# A nanobody against cyanophage Pam3 gp18

The starting design is a 121-residue nanobody (VHH) set against a cyanophage baseplate Pam3 plug gp18 domain-containing protein, possibly just one domain of it. Every structure here is modelled, and every verdict on binding is a prediction from an interface score, with no measurement behind it.

Target sequence: MGISTIPLRAIASQSVNVILAGQPCTIDLRQRGGRQYLSLSLNGTPICQGVLLVNRSAIVRAAYTGFIGDIAVIDTQGDDAPEYTGWGTRWFLAFNDAV

Starting nanobody, numbered sequentially along its chain: QVQLQESGGGLVQPGGSLRLSCAASGRISSRDPMSWFRQAPGKEREFVAVALHIGNATFYADSVQGRFTVSRDDAKNTVYLQMNSLKPEDTAVYYCAILVITPNFEPSEYWGQGTQVTVSS

In silico complex, binder last:
Amino acid sequence: MGISTIPLRAIASQSVNVILAGQPCTIDLRQRGGRQYLSLSLNGTPICQGVLLVNRSAIVRAAYTGFIGDIAVIDTQGDDAPEYTGWGTRWFLAFNDAV
Amino acid sequence: QVQLQESGGGLVQPGGSLRLSCAASGRISSRDPMSWFRQAPGKEREFVAVALHIGNATFYADSVQGRFTVSRDDAKNTVYLQMNSLKPEDTAVYYCAILVITPNFEPSEYWGQGTQVTVSS
Repeated sequence: MGISTIPLRAIASQSVNVILAGQPCTIDLRQRGGRQYLSLSLNGTPICQGVLLVNRSAIVRAAYTGFIGDIAVIDTQGDDAPEYTGWGTRWFLAFNDAV
Repeated sequence: QVQLQESGGGLVQPGGSLRLSCAASGRISSRDPMSWFRQAPGKEREFVAVALHIGNATFYADSVQGRFTVSRDDAKNTVYLQMNSLKPEDTAVYYCAILVITPNFEPSEYWGQGTQVTVSS
């Protein structure tokens, strides 16, 4: 159990397929109005859609979703919302499998 | 808590290769991202490469893509930077960094003291 980071490229929009605690997930990131929004699917089923990303806010939060764990953005240099050019250097998408 | 020590720097001719090592000790995990940064004289520190746990993913700055390879040996808590086709503009002090994230999503970054790489004819 522990904290891992989800691999992201420093580009404005992306769709990433990852295995999170044995769960086949798709994470979709989209840029709108200078901000990053996240959608998460598990086995093709939406868990959350179009969540505005802010620093250190748990994204899924609900025990009833069937998703094991939670996700948050980590700003390593302050308390700012992620900018896409900083993915992988300043901002990281963290997954906690022990929630 | 976490100590990082880089090694493997030196003087090399253009077109040459070097392999940097960064040994980590203390309270670390194979899940913690390990990165390389560099700082040339008169310039700001810039990102070079990162090795992530999930998917064994690696990412590189555009200026080194295709020439540098980051890898890690989790049994030794060591990250490597293989630098090929070196150019004079790669001359810098190279720093290793590790990001440790607590269960409360609080980050801590730890840095090594750096190793000098000089590419000169």

The binder covers two neighbouring patches. Along the target's N-terminal stretch, CDR1 residue R31 meets G2 and I3 and forms a salt bridge with target D97, while binder P33 rests on target T5. In CDR2, L52, I54, A57 and F59 gather around target P7.

CDR3 lays L99, I101, F105, P107 and E109 across a largely nonpolar surface that includes target A72, I74, T76, F92 and A94. Framework residue F47 touches target T89. Each variant mutates the parent, meaning the best design at that point, and is compared with it.

## 1. E109->V

With E109->V in CDR3, predicted affinity rises. Both side chains lie against target T76, and binder F105 gains a contact with target I71. The glutamate has no salt bridge here, so valine plausibly keeps the packing without the cost of partly burying a charge. V109 is carried forward.

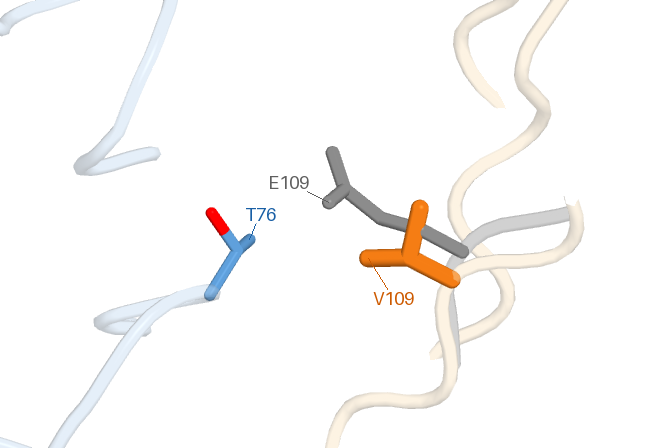
E109->V beside target T76, with the old side chain gray, the new one orange and target residues blue. Here and below, any dashes link polar atoms that lie close in one sampled model; the text follows the consensus of the predictions, so the two can differ.

## 2. F59->E

The CDR2 mutation F59->E is expected to hurt. Phenylalanine spans target P7, L8 and R9, whereas glutamate reaches only R9, with which it forms a salt bridge. An ion pair at the surface competes with water and probably cannot repay the lost nonpolar contact. The parent keeps F59.

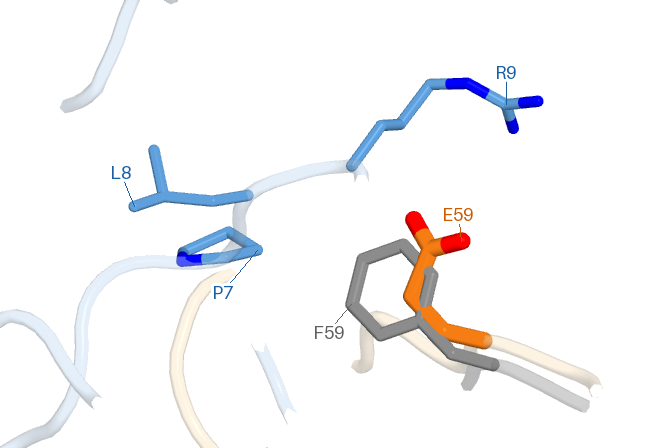
F59->E with target P7, L8 and R9.

## 3. P33->L and T102->S

Combining P33->L in CDR1 with T102->S in CDR3 makes the modelled interface deteriorate sharply. Leucine touches target T5 and F92 just as proline does, and position 102 only grazes target I3 either way.

The losses lie elsewhere: binder R31 gives up a hydrogen bond to target S4, and binder F59 and V109 slip off target R9 and T76 respectively. This suggests a shift in the binder's seating, though neither mutation can be singled out. Both are dropped.

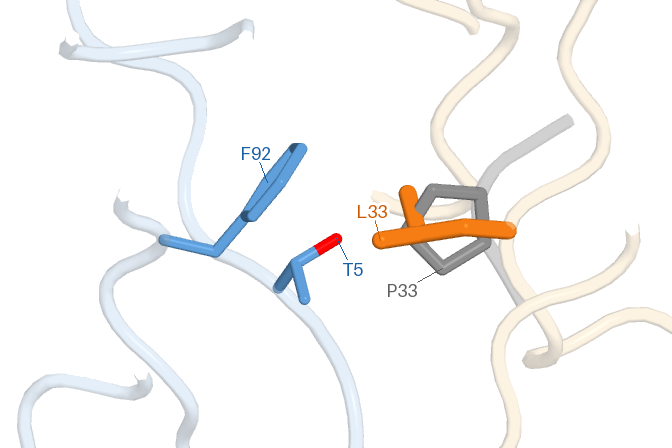
P33->L with target T5 and F92.

## 4. F105->L

F105->L, in CDR3, is superior by the score. Leucine stays on target A72 and I74, leaves I71, A94 and N96, and newly reaches R56. Binder P103 also loses a backbone hydrogen bond to target N96, and contact with target T76 passes from binder V109 to P107.

Reaching toward target R56 may be useful, but the contacts do not clearly explain the gain. L105 joins the parent.

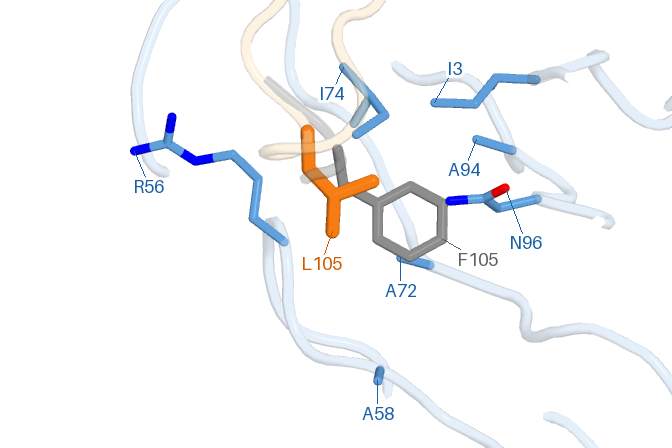
F105->L among target R56, A72, I74, A94, N96 and their neighbours.

## 5. R31->H and P107->G

The pair R31->H in CDR1 and P107->G in CDR3 is far inferior by the score, and the model cannot place the binder reliably. In the parent, R31 bonds to target S4 and D97, while P107 sits on target I74 and T76. Histidine is shorter than arginine and mostly uncharged, and glycine removes both a packing surface and a restraint on the loop. Either could be responsible, and neither is kept.

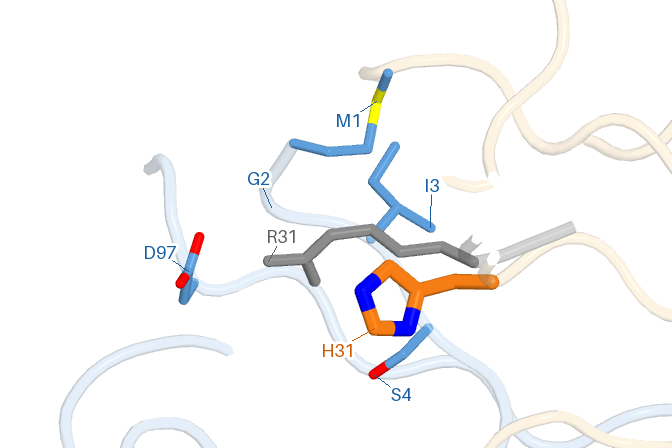
R31->H near target G2, I3, S4 and D97.

## 6. F59->I, L105->D and V109->H

Predicted affinity falls steeply when F59->I, L105->D and V109->H come together, and no dependable pose emerges. The likeliest culprit is aspartate, which puts a charge where leucine covers target A72 and I74. That is only an inference, since the ring over target P7 to R9 and the valine near target T76 are replaced too. The parent stands.

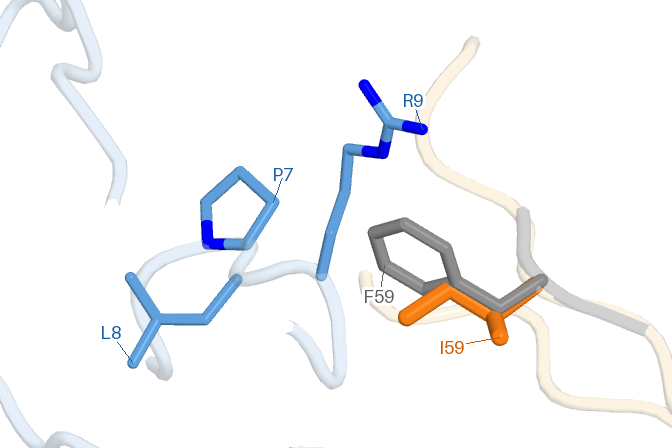
F59->I by target P7, L8 and R9, with the variant laid onto the earlier design's pose.

## 7. I54->L

Making I54->L in CDR2 is expected to hurt. Both isomers contact target S4, T5, I6 and P7, and binder R31 even gains a hydrogen bond to the backbone of target G2. The contacts offer no reason for the decline. I54 stays.

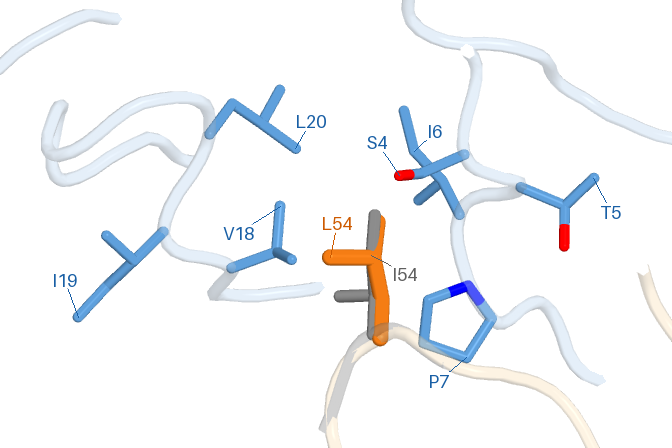
I54->L along target S4 to P7, with V18 to L20 also drawn.

## 8. P33->F

With P33->F alone, the modelled interface deteriorates badly and the binder's position becomes uncertain. Proline fits against target T5 and stiffens CDR1. Both larger replacements, leucine and phenylalanine, occur in much poorer variants, suggesting that this site needs proline's small size or its backbone shape. P33 is retained.

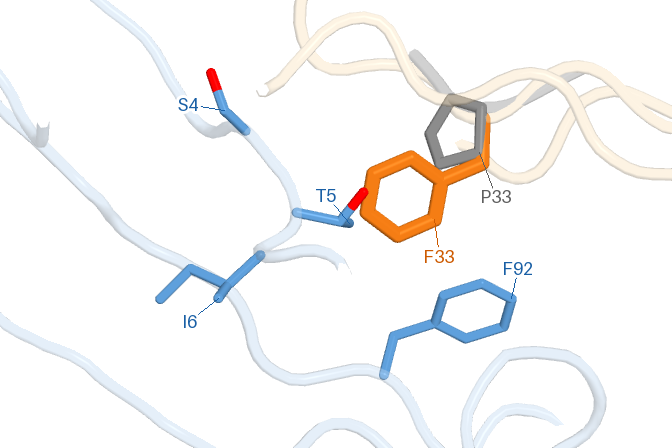
P33->F near target T5 and F92, overlaid on the earlier design's pose.

## 9. G55->L

G55->L in CDR2 is far inferior by the score, with no trustworthy pose. The glycine makes no consistent contact with the target, so there is no direct interaction to lose. Perhaps the loop, with this parent's neighbouring residues, cannot accommodate a side chain there. The mutation is set aside.

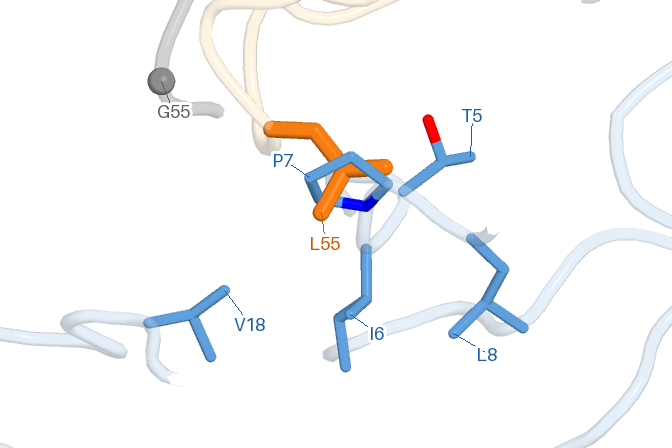
G55->L near target P7 and V18, with the variant superposed on the earlier design's pose.

## 10. R31->N

Predicted affinity falls with R31->N. Asparagine touches target I3 and S4, but lacks arginine's contact with G2, hydrogen bond to S4 and salt bridge with D97. A short, neutral side chain seems unable to link the target's N-terminus to that aspartate. The parent keeps R31.

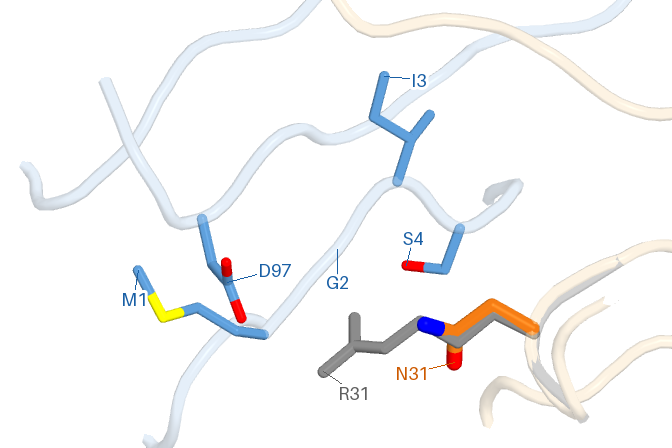
R31->N with target G2, I3, S4 and D97.

## 11. I54->Y, P103->S and L105->Y

Together, I54->Y, P103->S and L105->Y are expected to hurt greatly. Binder Y54 abandons target T5, I6 and P7, keeping S4 and turning toward L20 and F95. Position 103 remains marginal to target I3 and N96. Binder Y105 keeps leucine's partners and adds target I3 and a hydrogen bond to N96.

The extra contacts at 105 do not rescue the variant. Losing the hold on target P7 or a proline in CDR3 may outweigh them, but the effects cannot be separated. All three are discarded.

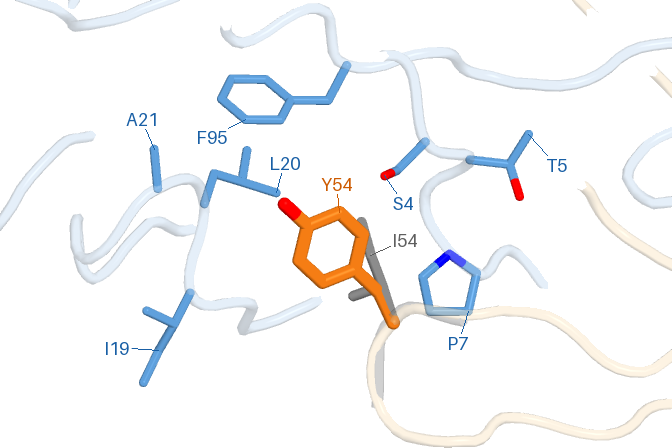
I54->Y with target S4, T5, P7, L20 and F95.

## 12. F59->M and L105->W

The modelled interface improves with F59->M and L105->W. Methionine moves from target P7, L8 and R9 to the loop bearing W87 and G88. Tryptophan keeps target R56, A72 and I74 and extends over D70, I71, A94 and N96.

The broad indole ring thus covers much of what phenylalanine and leucine each reach separately. This is a plausible source of the gain, though methionine may share the credit. Both mutations enter the parent.

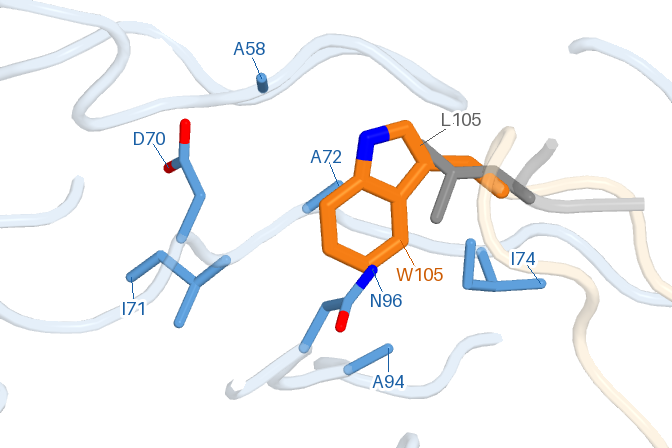
L105->W over target D70, I71, A72, I74, A94 and N96.

## 13. M59->I and L99->F

The variant with M59->I and L99->F is inferior by the score. Isoleucine loses target W87 and G88 and only brushes P7 and L8. In CDR3, phenylalanine meets the same target T76 and F92 as leucine, adding bulk without new partners. Lost packing at 59 is the more visible explanation, but crowding at 99 is possible. Neither is adopted.

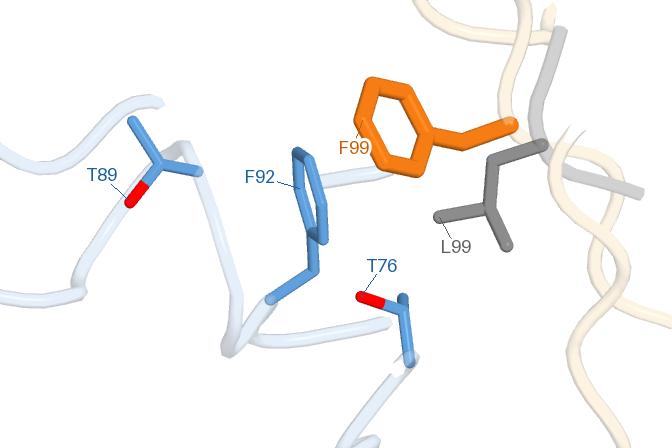
L99->F with target T76, T89 and F92.

## 14. I54->L

On the parent that now carries M59 and W105, I54->L leaves predicted affinity about level. Leucine keeps target S4, I6 and P7 and lets go of T5. The earlier penalty does not recur, so the choice between isomers appears to depend on the surrounding design. The parent is unchanged.

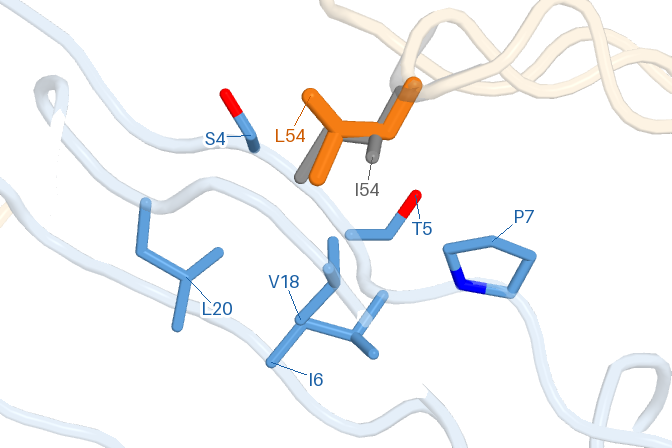
I54->L beside target S4, T5, I6 and P7.

## 15. R31->P, A57->Y and L99->D

With R31->P, A57->Y and L99->D, predicted affinity falls a long way and the model settles on no credible pose. Proline cannot form arginine's salt bridge with target D97. Tyrosine adds bulk where alanine sits against target P7, and aspartate brings charge to the packing on target T76 and F92. Any of these might disrupt the interface, and all are dropped.

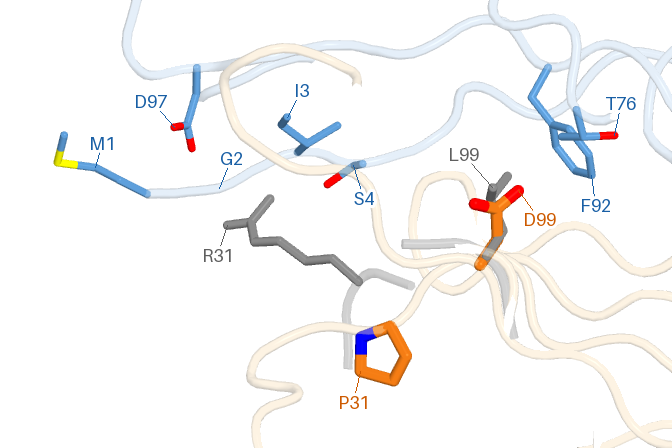
L99->D and R31->P with target T76, F92, G2 to S4 and D97, laid onto the earlier design's pose.

## 16. I54->L, G55->L and E106->Y

The combination of I54->L, G55->L and the CDR3 mutation E106->Y is superior by the score. Binder L54 narrows its contact to target I6 and P7, while L55 bridges target P7 and V18. Binder Y106 lies against target R56, as glutamate does, and adds a hydrogen bond to it. Binder W105 gains target F95, and R31 loses target G2.

Alone on an earlier parent, G55->L is heavily penalized. Here leucine at 54 may make room for it, although positions 59, 105 and 106 also differ. No variant isolates the source of the gain, and all three mutations are carried forward.

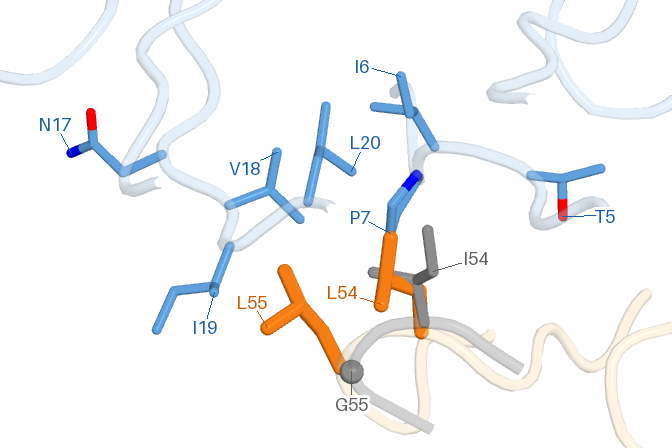
I54->L and G55->L near target I6, P7 and V18.

## 17. Y106->F

Y106->F makes no appreciable difference to the modelled interface. Phenylalanine still rests on target R56 but cannot make the hydrogen bond, while binder M59 picks up target W87. The hydroxyl therefore looks dispensable, and any benefit at 106 more likely comes from a ring against the arginine. The parent keeps Y106.

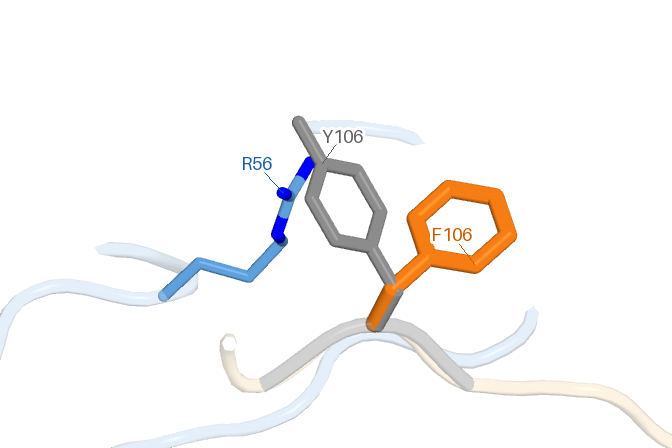
Y106->F beside target R56.

## What the target wants from a binder

The best design is variant 16, which differs from the start by I54->L, G55->L, F59->M, F105->W, E106->Y and E109->V. It is far superior to the start by the score, and its interface is modelled with confidence.

Final sequence: QVQLQESGGGLVQPGGSLRLSCAASGRISSRDPMSWFRQAPGKEREFVAVALHLLNATMYADSVQGRFTVSRDDAKNTVYLQMNSLKPEDTAVYYCAILVITPNWYPSVYWGQGTQVTVSS

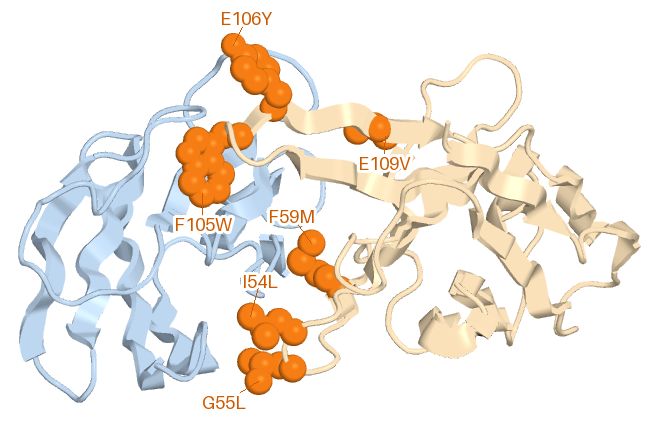
The final complex, with the target pale blue, the binder pale orange and side chains that differ from the start as orange spheres.

The predictions favor broad nonpolar cover of the target's A72, I74 and A94 surface. Binder W105 supplies it and also reaches target R56, where tyrosine or phenylalanine at binder 106 serves about equally. Binder L99, I101, P107 and V109 extend the packing over target I3, I74, T76 and F92.

Around target P7, the favored arrangement is a cluster of aliphatic side chains: binder L52, L54, L55 and A57. L55 has support only alongside L54, M59, W105 and Y106. Binder M59 and F47 touch the target loop at G88 and T89. In CDR1, the models prefer P33 against target T5 and arginine at 31, although in the final pose R31 only contacts target I3.

The predictions argue against enlarging binder position 33, shortening R31 or trading packing at 59 for a salt bridge. Aspartate at binder 99 or 105, tyrosine at 54 or 57, and loss of the CDR3 prolines also look risky, though that evidence comes only from variants with several mutations.